Redesigning a Minibinder Against an ImmA/IrrE Metallo-endopeptidase

The surface covered by the binder was largely helical, with exposed hydrophobic side chains set among glutamates and small polar groups. It belonged to an ImmA/IrrE family metallo-endopeptidase from Arcanobacterium, possibly one domain of a larger protein.

Target sequence: MTVEELEQFIESHGVKIVYTPQLETCGGYSKQHQTIYMPGSYQSLPKNALSVLAHEYAHHLLGHDGPQPPTEEERADRLAAQLIISPTEYELAEKLHEGQLSAIAEELGVTTWIVKAYQRCLRVS

Starting binder, 64 residues: MSREEEALEFFRRRDRRAEELLREYLRERGSPAAEAVVRQMEAEFGPIFAAQFERFLRLLERLQ

Binder helix 1 ran across target F9, L61, L79 and L83 toward S86 and T88, while helix 3 lay against target E89, L92, L96 and E107. All structures and binding effects described here were computed, and only experiments could confirm them. A script chose the changes, making each variant from the best design so far, called the template. Changed positions always refer to the binder.

1. The first variant combined E to R at position 4, R to K at 12 and L to W at 63. E4 had touched target L79, R12 target Q82 and P87, and L63 target L92, K95 and L96. Modeling suggested that the binder lost affinity. It could not be placed reliably, leaving the responsible change unknown.

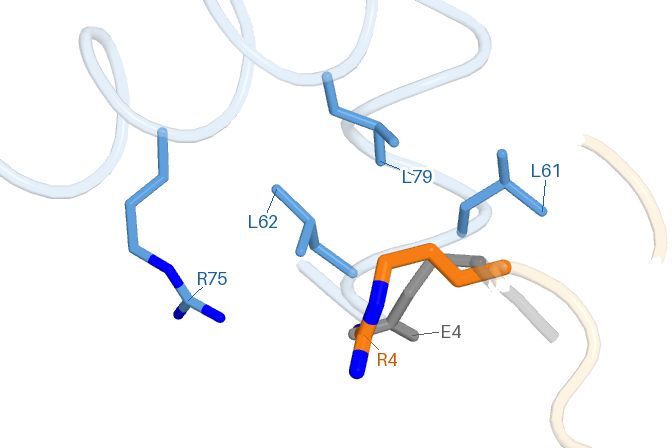
E to R at position 4 near target R75 and L79, with the old side chain gray, the new one orange and target residues blue. The close-ups each come from a single predicted structure, whose polar contacts are dashed; the description keeps to bonds found in a majority of the models.

2. R to Y at position 3 accompanied R to I at 55. R3 had hydrogen-bonded to target H60, and R55 had formed a salt bridge with target E89. The predicted verdict was a loss. No dependable binding arrangement emerged, perhaps because isoleucine could not pair with the glutamate.

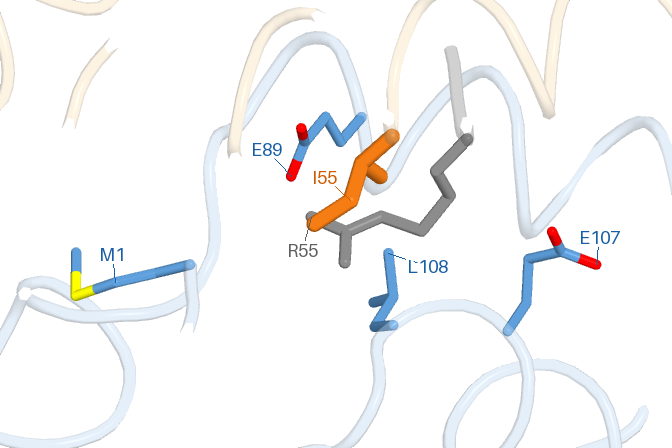
R to I at position 55, with target E89, E107 and L108.

3. R to P at position 3 replaced the partner of target H60, while A to G at 33 altered a loop without lasting target contact. The variant behaved in the model as an improved binder and became the template. P3 only grazed target L61, so the bonds to H60 appeared dispensable. Proline often suits the start of a helix and glycine a turn, but neither change was tested alone.

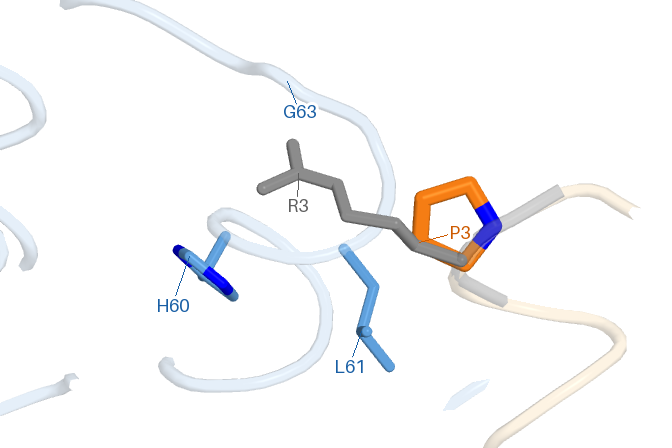
R to P at position 3, with target H60 and L61.

4. P to A at position 3 came with Q to A at 52. P3 had brushed target L61, and Q52 had rested against target M1. Modeling suggested weaker binding. A3 still brushed L61, A52 merely grazed target E89, and binder R58 lost a salt bridge with target E107. Either the proline's rigidity or the glutamine's reach may have mattered.

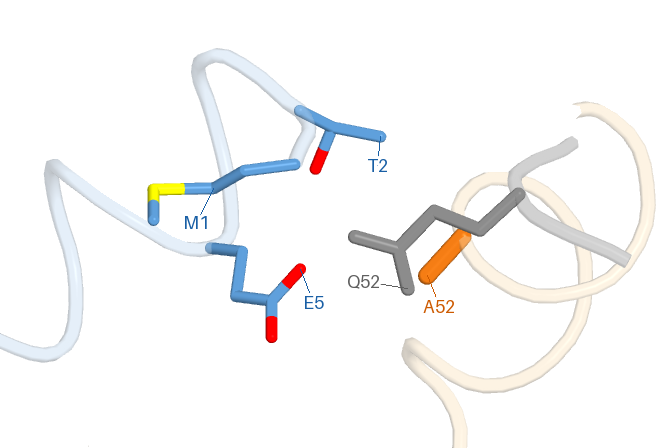
Q to A at position 52, with target M1, T2 and E5.

5. Helix 3 received R to K at position 55, L to F at 59 and L to I at 63. R55 had bonded to target E89 and the backbone of E107 and L108. L59 had touched target E89, L92, A93 and E107, and L63 target L92, K95 and L96. The computed verdict was a loss. K55 scarcely reached E107, F59 moved to target L96, and I63 made no lasting contact. Similar chemistry apparently could not substitute for the original shapes.

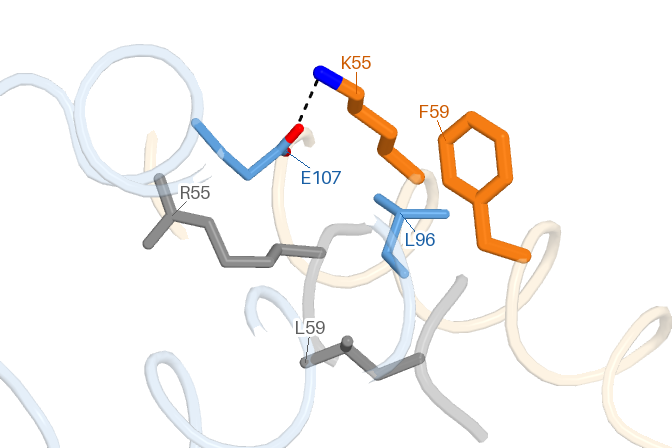
R to K at position 55 and L to F at 59 near target L96 and E107, with the old binder overlaid on the new pose.

6. This variant carried R to V at position 12, R to I at 55 and L to W at 63. R12 had hydrogen-bonded to the backbone of target Q82 and I85, R55 had paired with target E89, and L63 had covered target L92 and L96. It was predicted to be a severely compromised binder. Its placement was uncertain, plausibly because neither branched hydrocarbon could replace arginine's hydrogen bonds.

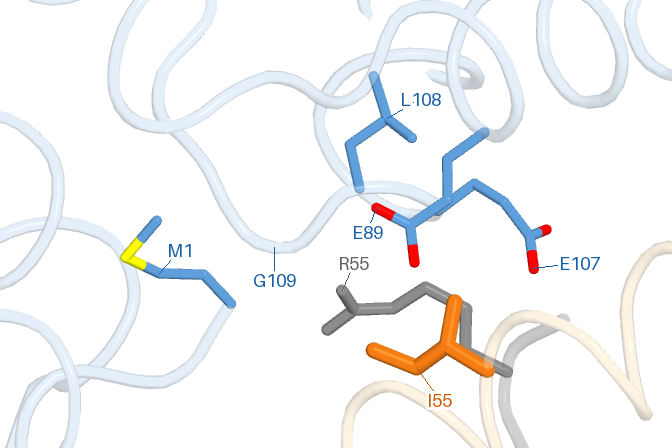
R to I at position 55, with target E89, E107 and G109.

7. E to Y at position 4, R to E at 55 and L to Q at 63 replaced residues touching target L79, E89 and L92, respectively. Modeling suggested a large loss of affinity. No reliable complex was obtained. E55 would have faced the like charges of target E89 and E107, and Q63 would have put a polar group against leucines.

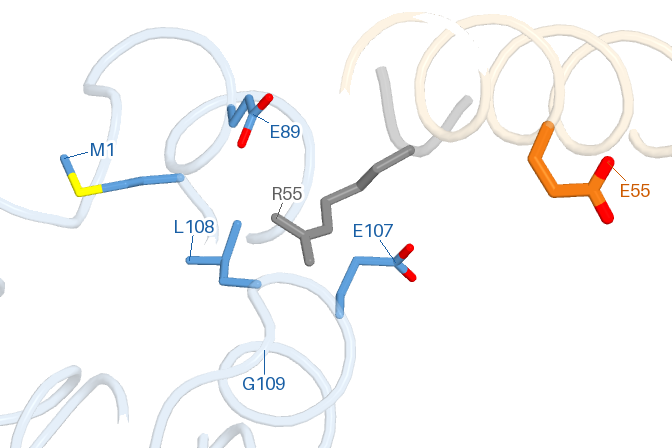
R to E at position 55 near target E89 and E107, with the variant overlaid on the earlier pose.

8. E to T at position 4 was paired with F to K at 11. E4 had touched target L79, and F11 target M1, F9 and L83. The predicted verdict was neutral, and the template stayed. T4 kept its contact, while K11 lay along target M1, L83 and I84 and hydrogen-bonded to the I85 backbone. That bond may have offset binder R12's loss of contact with target Q82 and P87.

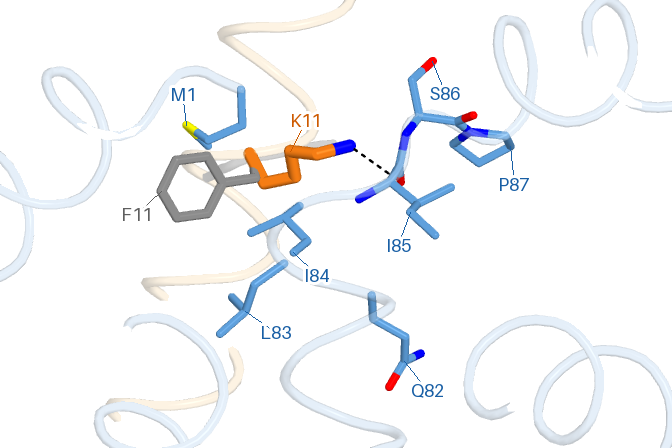
F to K at position 11, with target M1, L83 and I85.

9. E to Q at position 4 and F to Y at 10 altered residues resting on target L79 and F9, respectively. The variant was modeled as roughly equivalent to the template, which was retained. Both contacts survived, although helix 3 lost some of its own. Position 4 apparently did not require a charge, and position 10 seemed to have room for a hydroxyl.

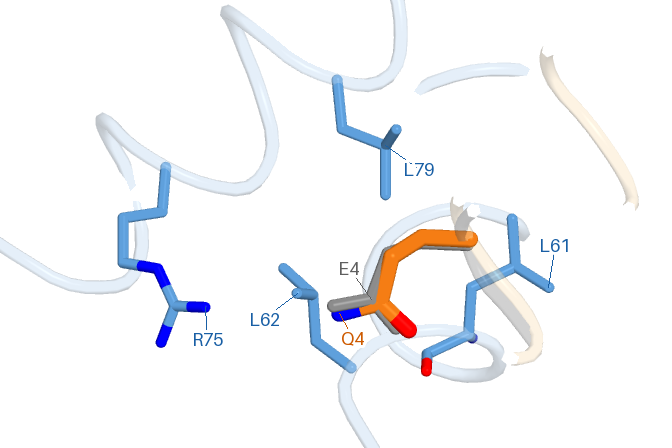
E to Q at position 4, with target L62, R75 and L79.

10. A to F at position 7 accompanied R to N at 14. A7 had nestled against target F9 and L61, and R14 had formed a salt bridge with target E5. Modeling suggested a sharp fall in affinity. The binder found no convincing placement. A ring probably crowded the space that alanine fitted, though losing the salt bridge could also have contributed.

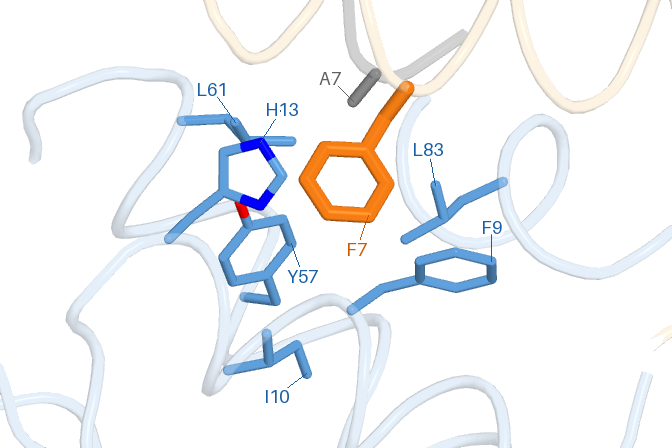
A to F at position 7, with target F9, L61 and L83.

11. F to V at position 11 came with L to R at 63. F11 had touched target M1, F9 and L83, and L63 target L92, K95 and L96. The computed verdict was a loss. V11 kept M1 and L83, while R63 kept only L92 and brought its positive charge near K95, a likely source of repulsion.

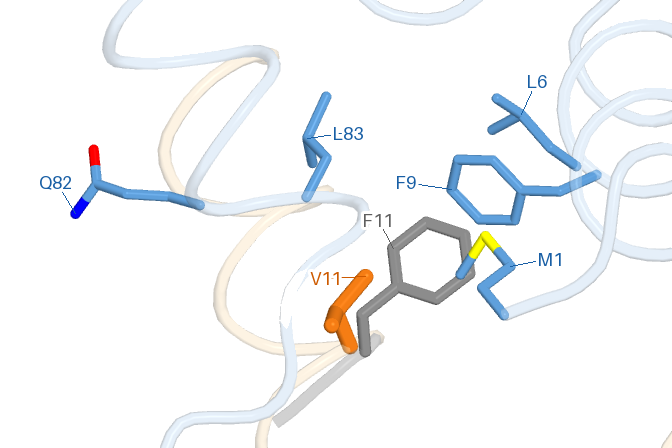
F to V at position 11, with target M1, F9 and L83.

12. The changes were R to E at position 13, E to R at 19 and I to V at 48. R13 had no lasting target contact, E19 had hydrogen-bonded to target T88, and I48 had touched target E5. The variant was predicted to be an improved binder and became the template. R19 maintained the T88 bond, E13 and V48 stayed clear of the target, and binder D15 gained contact with target P87. Better seating of helix 1 was possible, but no single change could be credited.

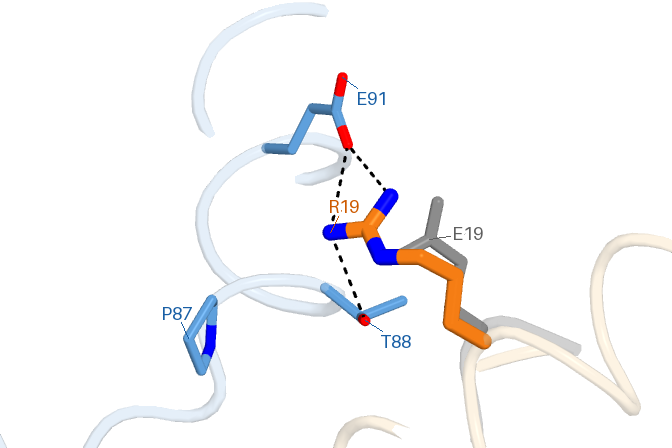
E to R at position 19 near target P87, T88 and E91, with the old binder overlaid on the new pose.

13. L to Y at position 22 and F to I at 53 replaced residues in helices 1 and 3 that made no persistent target contact. Modeling suggested that the binder lost affinity. The new residues also stayed off the target, so contacts offered no explanation. The binder's own packing may have suffered.

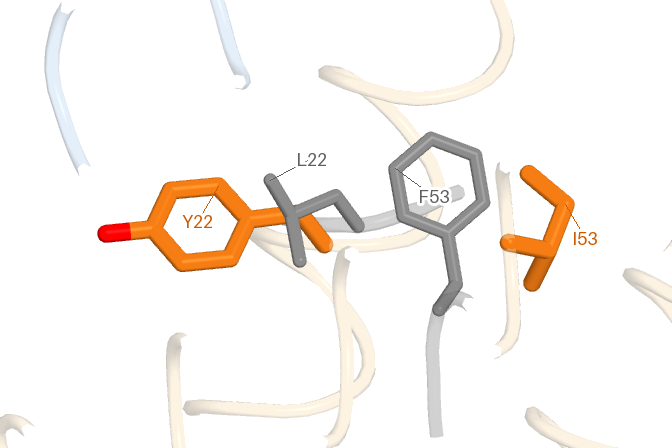
F to I at position 53 and L to Y at 22, with the old binder overlaid on the new pose and no target residue close enough to draw.

14. This variant combined D to T at position 15, F to A at 56 and L to F at 60. D15 had hydrogen-bonded to target S86 and T88, F56 had touched target E89, and L60 target L92. The predicted verdict was a heavy loss. T15 touched only target P87, and the binder shifted, although A56 and F60 still met their partners. Lost hydrogen bonds and redistributed bulk may together have unseated it.

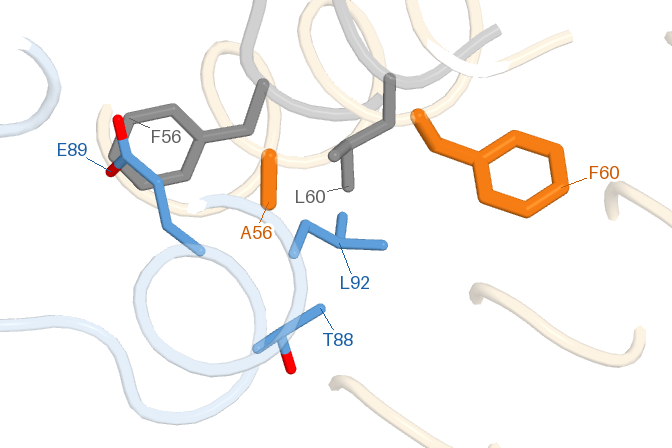
F to A at position 56 and L to F at 60 near target T88, E89 and L92, with the old binder overlaid on the new pose.

15. R to E at position 19 accompanied L to M at 22. R19 had leaned on and hydrogen-bonded to target T88, whereas L22 lay off the interface. The variant behaved in the model as a compromised binder. E19 kept the hydrogen bond, but binder D15 lost its side-chain bonds to target S86 and T88. Arginine may have helped to position that aspartate, although the change at 22 clouded the comparison.

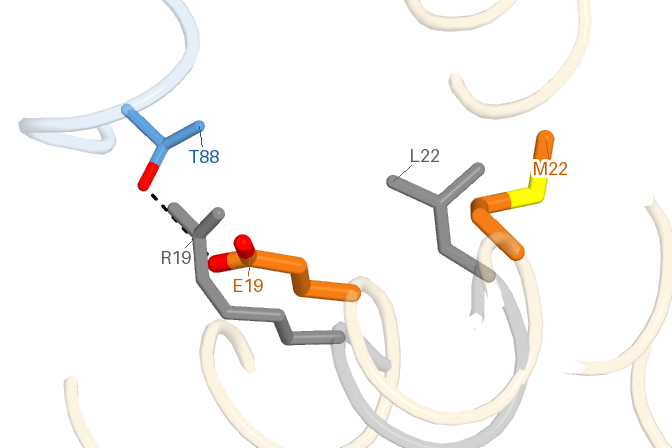
R to E at position 19 and L to M at 22, with target T88 and the old binder overlaid on the new pose.

16. L to M at position 8 was paired with D to E at 15. L8 had covered target L79, Q82 and L83, and D15 had bonded to target S86 and T88. Modeling suggested reduced affinity. Both replacements preserved those contacts, though binder R19 no longer leaned on T88. The contacts explained little, but longer, more flexible side chains may have cost more to immobilize.

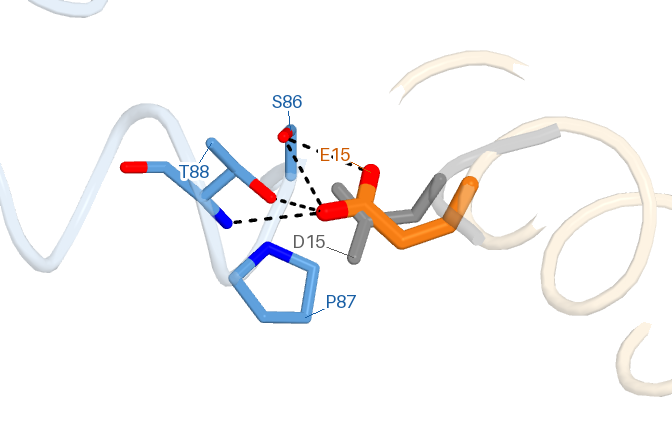
D to E at position 15, with target S86, P87 and T88.

17. P to A at position 3 came with Q to S at 52. The old residues had only grazed target L61 and E89, respectively. The computed verdict was a large loss. A3 still grazed L61 and S52 brushed target T2, differences too small to explain the result. As in variant 4, removing proline and shortening glutamine could not be separated.

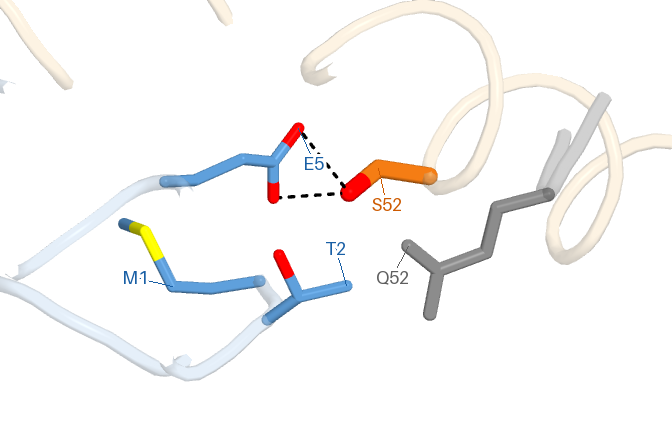
Q to S at position 52 near target M1, T2 and E5, with the old binder overlaid on the new pose.

18. F to V at position 11 accompanied A to V at 34. F11 had touched target M1, F9 and L83, while A34, in helix 2, lay off the interface. The variant was predicted to be an improved binder and became the template. V11 only skimmed target M1, Q82 and L83, and V34 made no lasting contact, so added contact at these positions was not the cause. The ring appeared dispensable, hinting that R63 had been the liability in variant 11, although the templates differed.

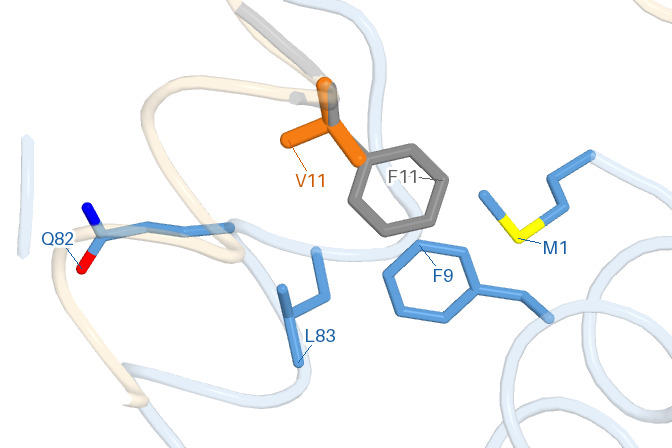
F to V at position 11, with target M1, Q82 and L83.

Variant 18 was the best design overall and was predicted to bind far better than the start. It carried P3, V11, E13, R19, G33, V34 and V48.

Final sequence: MSPEEEALEFVRERDRRARELLREYLRERGSPGVEAVVRQMEAEFGPVFAAQFERFLRLLERLQ

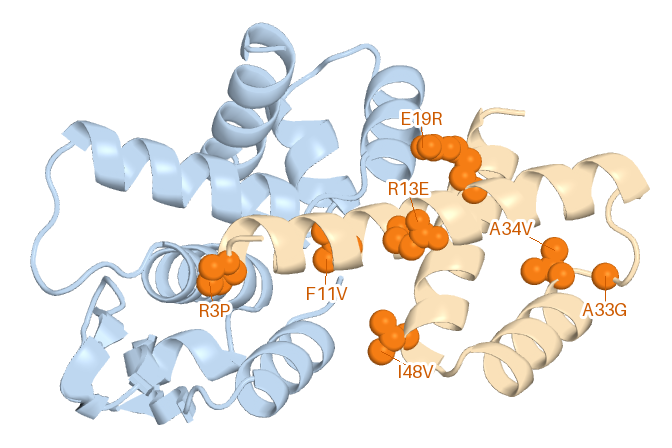
The final complex, with the target pale blue, the binder pale orange and side chains that differ from the start shown as orange spheres.

Because changes always came in groups, the preferences for this target remained inferences. On helix 1, the predictions favored a small residue at 7 against target L61, leucine at 8 over target L79 and L83, and an aromatic ring at 10 against target F9. They also favored aspartate at 15 and arginine at 19, bonding to the target's S86 to T88 segment. Positions 4 and 11 accepted several side chains, although E4 paired with target R75 in the final model.

On helix 3, the predictions favored arginines at 55 and 62 for target E89 and E107, phenylalanine at 56 over target T88 and E89, and leucines at 59, 60 and 63 around target L92 and L96. They argued against bulk at 7, removing the arginine at 55, positive charge beside target K95, and jointly replacing P3 and Q52 or L22 and F53, however little those residues touched the target.